# A minibinder on the helices and tail of a Psychroflexus nucleoid-associated protein

The binder covers a methionine-rich helix at the target's N-terminus, part of a helix near its C-terminus, and the loop that trails from it. The target is the nucleoid-associated protein SAMN05421540_103162 from Psychroflexus, possibly just one domain of it. The binder has 92 residues in three helices and presents mainly the first and third.

Target sequence: MFGDMMGMMSKLKEAQQKVEETKKRLDTVTLSEQSNDGLLKVTITANREIKSLDIDDELFEDKEQLEDYLILTLNKAIQKATEVNEAEISAVAKDGMPDIPGLTS

Starting binder: NKKSSKESEEYKRELRKIFELLFDFLRELGKKVKSEEAEEIYERAYEILSELRDFFLENSDLDDEEAFEKFKRLLRDFYEVMVELLVLVLNN

Predicted complex (target, then binder):
Amino acid sequence: MFGDMMGMMSKLKEAQQKVEETKKRLDTVTLSEQSNDGLLKVTITANREIKSLDIDDELFEDKEQLEDYLILTLNKAIQKATEVNEAEISAVAKDGMPDIPGLTS
Amino acid sequence: NKKSSKESEEYKRELRKIFELLFDFLRELGKKVKSEEAEEIYERAYEILSELRDFFLENSDLDDEEAFEKFKRLLRDFYEVMVELLVLVLNN
Repeated sequence: MFGDMMGMMSKLKEAQQKVEETKKRLDTVTLSEQSNDGLLKVTITANREIKSLDIDDELFEDKEQLEDYLILTLNKAIQKATEVNEAEISAVAKDGMPDIPGLTS
Repeated sequence: NKKSSKESEEYKRELRKIFELLFDFLRELGKKVKSEEAEEIYERAYEILSELRDFFLENSDLDDEEAFEKFKRLLRDFYEVMVELLVLVLNN
């Protein structure tokens, strides 16, 4: 009982540290998305920072088309980054579930 | 000697200190709550921790099988809720 509560505090602090460390690591995790035809390619981090855009010259011929491509492809990239971010953070936070075999072990 | 009044009171004092630390930790997370979802989870964490504290202060002996099973359930529930709160608060 006493040791279990001490272990709980330790586990929570460990979980907090792992979440913070993972959030930092996700700054270096990059993901790629592109339009269906590949004319627009986006590189984004798992913390939703856009690192690069590769825009085919063809898309500059029609401003409204370029705007539509950007909206669609960037939103796809943001969604993908969000899914990876939430999966990674959740996994490390849940890794420390206390084992309660006895009162003091 | 194992059941001396002094040893029992020292045990309870140390246990109260641990709960104070846990409530302080929870309150520090509560200062960072910025969403309705996180607020609901904060309130649930507070309720479970309060129930844990009250359970221990009323049940000083976990030799009883029913009490031990309740303790395990409360401890598991508390950890799960705290992890959920950590994710919501720290990953914003």

All structures and binding effects described here are computed, and none is measured. Each variant is built on the working design, the best so far, and compared with it.

## The aromatic residues of helix 3

Mutating binder phenylalanine 78 to tryptophan is disfavored by the calculation. Both rings lie against target Met8 and Leu12, so the larger one finds no new partner, while binder Leu75 loses target Met5 and binder Phe71 loses target Asp4. The indole may be too bulky to let its neighbors settle.

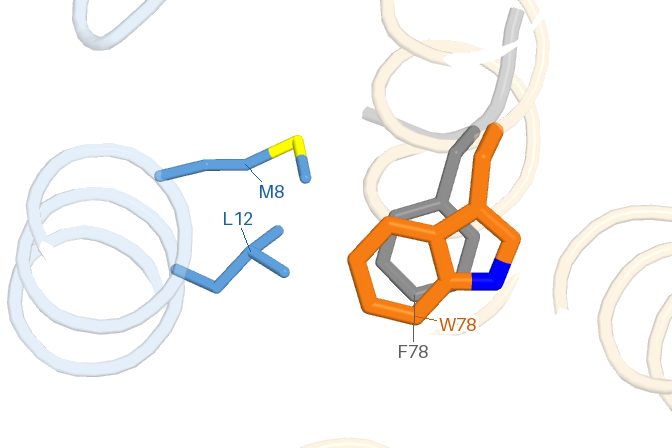
Phenylalanine 78 to tryptophan beside target Met8 and Leu12, with the old side chain gray, the new one orange and target residues blue. In every panel, a dashed line is a polar contact in that particular model; the text goes by what most predictions agree on, which may be fewer bonds.

Glutamate 14 to lysine, combined with phenylalanine 78 to tyrosine, is also disfavored. Lysine keeps glutamate's contact with target Phe2, and tyrosine keeps Met8 and Leu12. The added hydroxyl may suit these greasy neighbors poorly, but the charge reversal could equally be responsible.

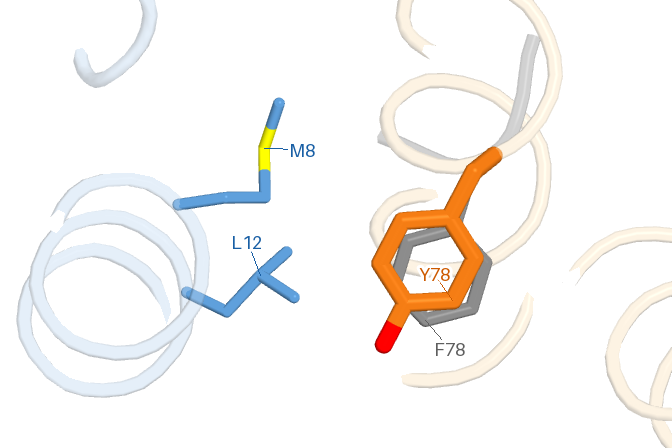
Phenylalanine 78 to tyrosine, with target Met8 and Leu12.

The calculation disfavors tyrosine 79 to isoleucine. Tyrosine reaches from target Met8, Lys11 and Leu12 across to Met97 and Pro98, and hydrogen-bonds to the Gly96 backbone. Isoleucine picks up Ile100 but gives up Lys11, Leu12, Gly96 and the hydrogen bond. A long ring with a polar tip seems better at bridging helix and tail.

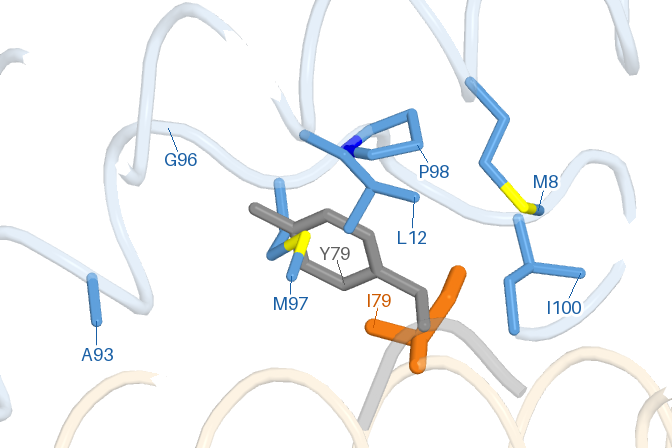
Tyrosine 79 to isoleucine among target Met8, Leu12, Gly96, Met97, Pro98 and Ile100.

## The edges of the interface

Lysine 72 to methionine makes little difference to the calculation. Lysine rests against target Ile100, whereas methionine only grazes Ile100 and Asp4, suggesting that this contact matters little.

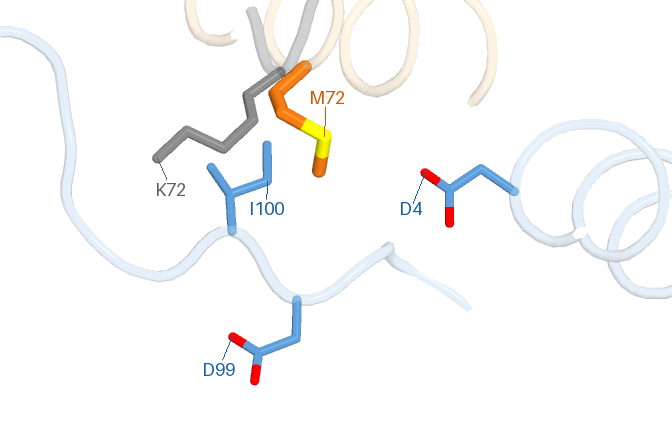
Lysine 72 to methionine near target Asp4, Asp99 and Ile100.

Leucine 90 to proline also comes out about even. Leucine's contacts with target Gln16 and Val19 disappear, proline makes no lasting ones, and binder Asn91 lets go of target Asn85 and Ile89. However, the backbone of binder Val87 and Val89 now hydrogen-bonds to target Lys23, which may compensate.

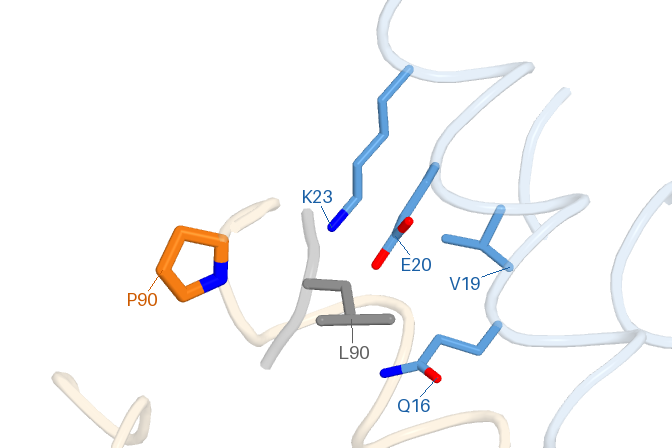
Leucine 90 to proline, with target Gln16, Val19, Glu20 and Lys23.

With glutamate 14 to aspartate, the prediction is essentially unchanged. The shorter acid still touches target Phe2, so the extra methylene appears dispensable.

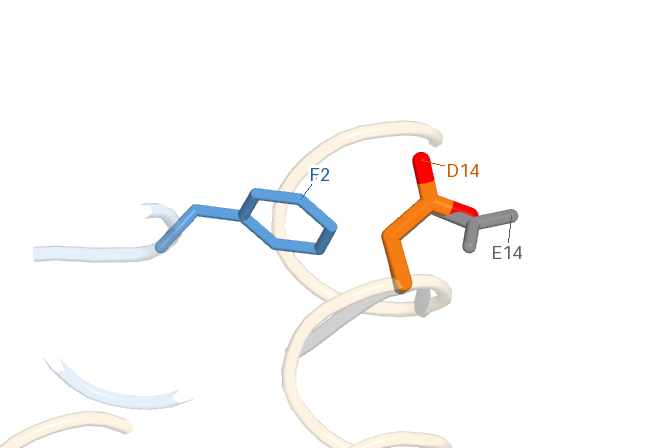
Glutamate 14 to aspartate beside target Phe2.

Asparagine 91 to glycine is neither favored nor disfavored. Asparagine hydrogen-bonds to target Asn85 and leans on Ile89, both of which glycine merely brushes. A polar contact so close to the binder's end is probably worth little. The working design remains the starting sequence.

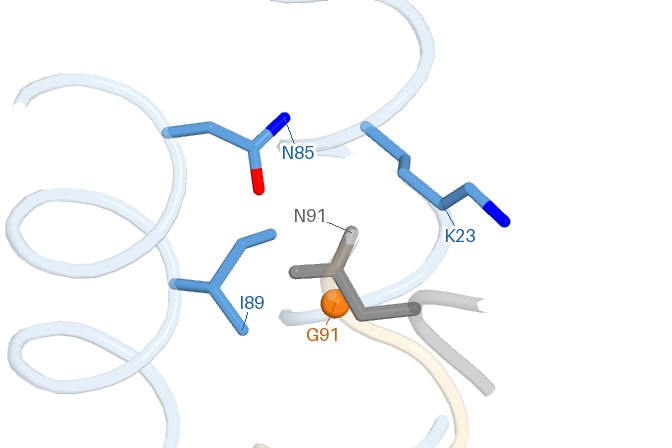
Asparagine 91 to glycine near target Lys23, Asn85 and Ile89.

Leucine 90 to valine is favored by the calculation and enters the working design. Valine gives up target Gln16, keeps Val19 and adds Lys23 and Ile89, with a backbone hydrogen bond to Lys23. The compact side chain may let the binder's tip nestle between the target helices. The proline variant also engages Lys23 but lacks packing at this position, which could explain why it only breaks even.

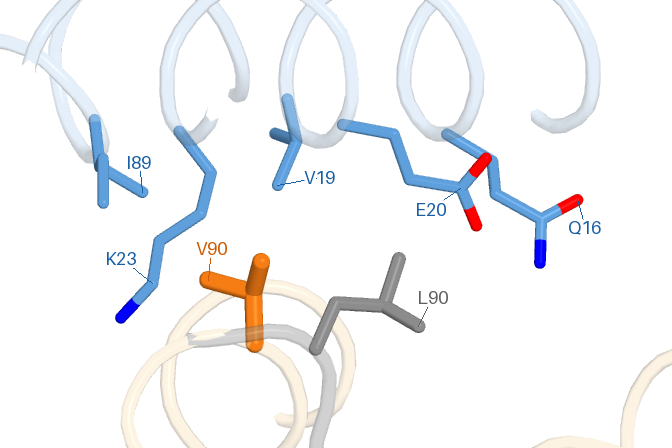
Leucine 90 to valine among target Gln16, Val19, Glu20, Lys23 and Ile89.

## Packing along the target helices

The pairing of leucine 15 to tyrosine with phenylalanine 78 to tyrosine is disfavored. Tyr15 adds target Met1 to leucine's contact with Phe2, and Tyr78 touches Leu12 as well as Met8. These added contacts do not explain the result. Both variants containing Tyr78 fare worse, but neither isolates it.

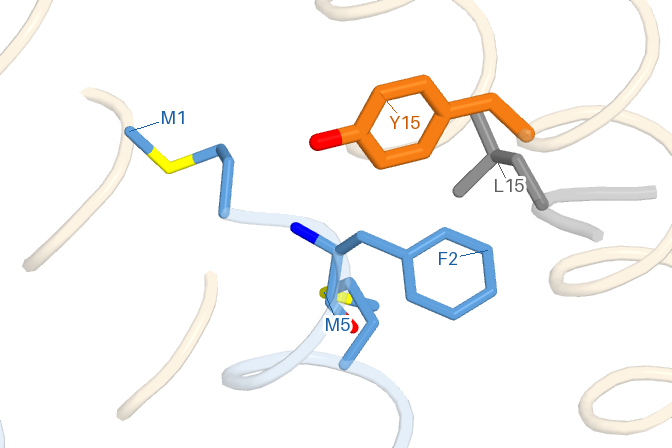
Leucine 15 to tyrosine beside target Met1, Phe2 and Met5.

Phenylalanine 71 to methionine together with valine 87 to leucine is likewise disfavored by the calculation. Met71 holds neither of the ring's partners, target Met1 and Met5. Leu87 extends beyond target Ile89 to Ser90 and Ala93, yet binder Val90 stops packing against Lys23 and Asn91 loses its hydrogen bond to Asn85. Either the missing ring or crowding near the tip could be the cause.

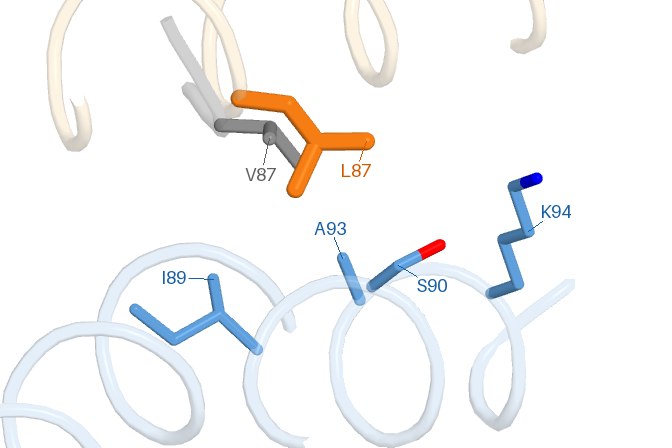
Valine 87 to leucine, with target Ile89, Ser90, Ala93 and Lys94.

## Facing the target's tail

For leucine 75 to lysine, the calculation favors the mutation, and the working design takes it up. Leucine touches only target Met8. Lysine preserves that contact, forms a salt bridge with Asp4 and hydrogen-bonds to the Pro101 backbone. Its long, flexible chain apparently ties the N-terminal helix to the tail.

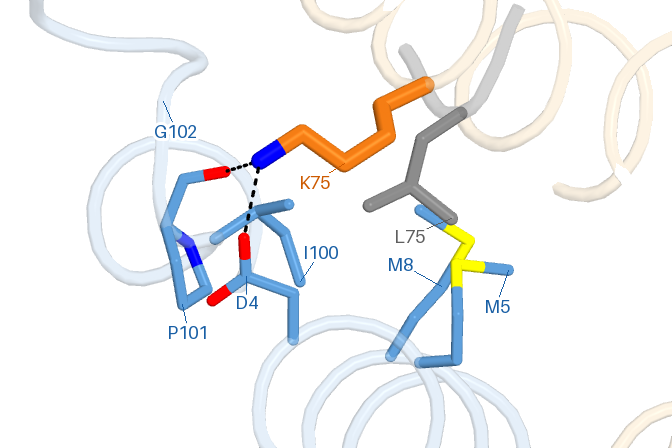
Leucine 75 to lysine among target Asp4, Met5, Met8, Ile100, Pro101 and Gly102.

Lysine 72 to aspartate leaves the prediction about where it was. In this background Lys72 hydrogen-bonds to the backbone of target Ser105, while aspartate just skims Gly102 and Leu103. The tail's end is probably too mobile for that bond to count for much.

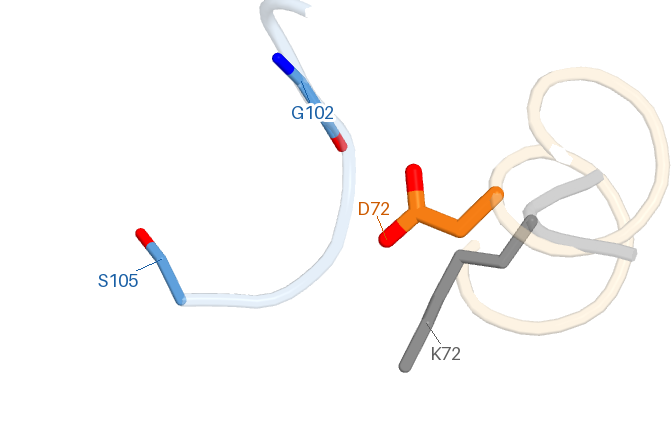
Lysine 72 to aspartate near target Gly102 and Ser105.

Lysine 72 to methionine, now alongside Lys75 and Val90, is again neutral. Methionine trades the Ser105 hydrogen bond for contact with target Leu103, and binder Lys75 loses its bond to Pro101. Neither change at position 72 is carried forward.

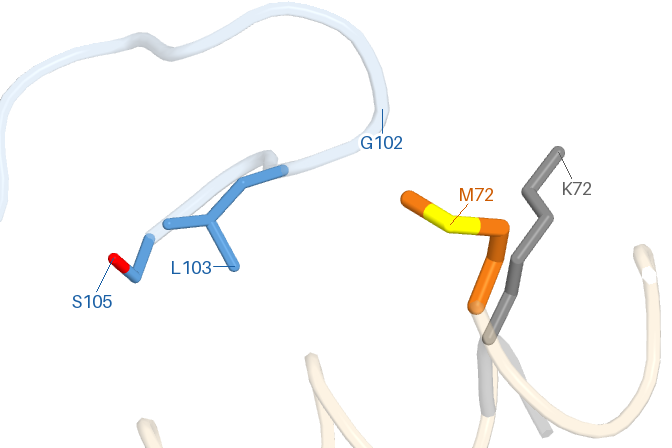
Lysine 72 to methionine, with target Gly102, Leu103 and Ser105.

## Helix 1 and the middle of helix 3

Phenylalanine 25 to glutamate is disfavored by the calculation. The ring spreads across target Met9, Leu12, Lys13 and Gln16, while glutamate retains only Lys13, making a salt bridge with it. That ion pair seems a poor exchange for broad nonpolar cover.

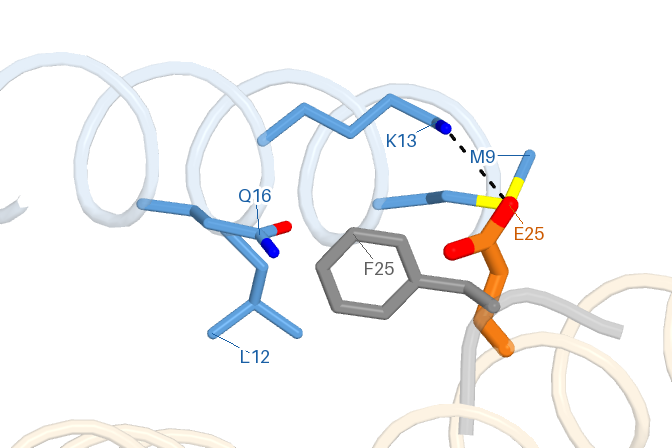
Phenylalanine 25 to glutamate against target Met9, Leu12, Lys13 and Gln16.

The calculation favors lysine 75 to methionine combined with arginine 76 to aspartate, and both join the working design. Met75 gives up the salt bridge to target Asp4 and the hydrogen bond to Pro101, instead packing against Met8, Ile100 and Pro101. Arg76 touches target Leu103, but Asp76 only brushes Ile100, and binder Phe68 now meets Leu103. Like lysine, methionine is long and unbranched, so reach may matter more than charge at position 75. The credit cannot be divided between the two mutations.

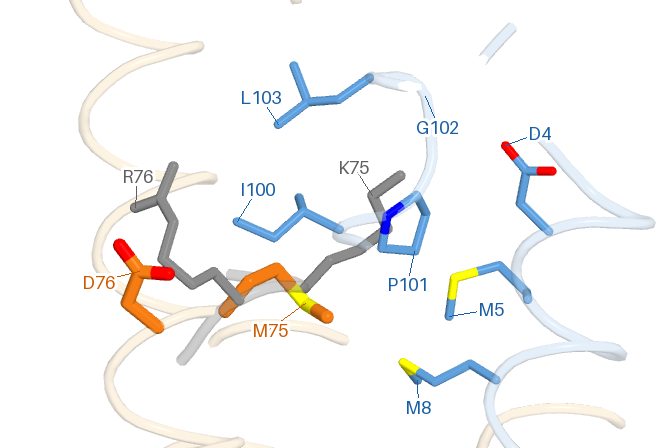
Lysine 75 to methionine and arginine 76 to aspartate, near target Asp4, Met8, Ile100, Pro101 and Leu103.

Phenylalanine 25 to glutamine is strongly disfavored. The ring here covers target Leu12, Lys13 and Gln16, and glutamine keeps just Lys13. Binder Leu29 also loses Gln16, and binder Phe68 and Phe71 lose contacts with the tail. Since a neutral amide and an acid both fare worse, the likely problem is losing the large hydrophobic ring.

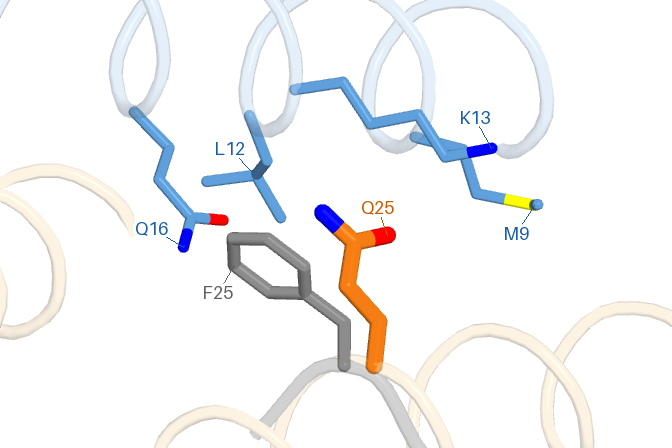
Phenylalanine 25 to glutamine, with target Met9, Leu12, Lys13 and Gln16.

## The resulting complex

The best design overall differs from the start by leucine 75 to methionine, arginine 76 to aspartate and leucine 90 to valine. The calculation favors it over the start by a wide margin and predicts its interface with confidence.

Final binder: NKKSSKESEEYKRELRKIFELLFDFLRELGKKVKSEEAEEIYERAYEILSELRDFFLENSDLDDEEAFEKFKRLMDDFYEVMVELLVLVVNN

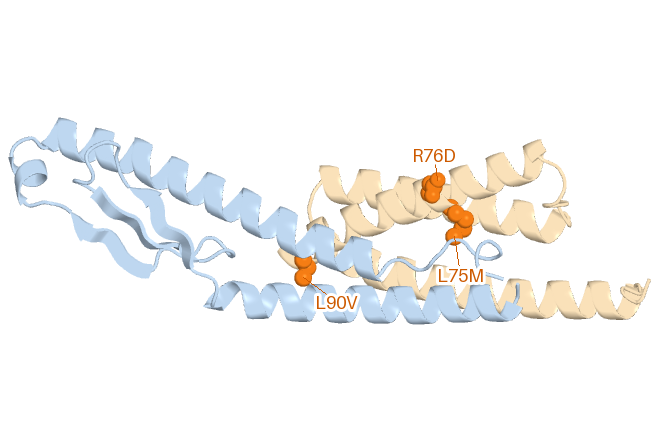
The whole final complex, with the target pale blue, the binder pale orange and side chains that differ from the start as orange spheres.

## What this target wants

The predictions favor a largely hydrophobic face along the target's N-terminal helix. Binder Ile18, Phe19 and Leu22 cover its methionines, though these positions are untested. Phenylalanine is preferred at binder position 25, over target Leu12, Lys13 and Gln16, and tyrosine at 79, where it links target Met8 to the tail and hydrogen-bonds to the tail's backbone.

At binder position 75, the predictions favor a long, flexible side chain that reaches from target Met8 to Pro101, with methionine accompanied by Asp76 doing best. At 90 they favor a compact valine between target Val19, Lys23 and Ile89. Position 72 tolerates varied chemistry, 14 accepts either acid, and 91 can lose its side chain.

The changes to avoid, as modelled, are glutamate or glutamine at 25, isoleucine at 79 and tryptophan at 78. Tyrosine at 78 or 15, lysine at 14, methionine at 71 and leucine at 87 deserve caution, though each is disfavored only as part of a pair.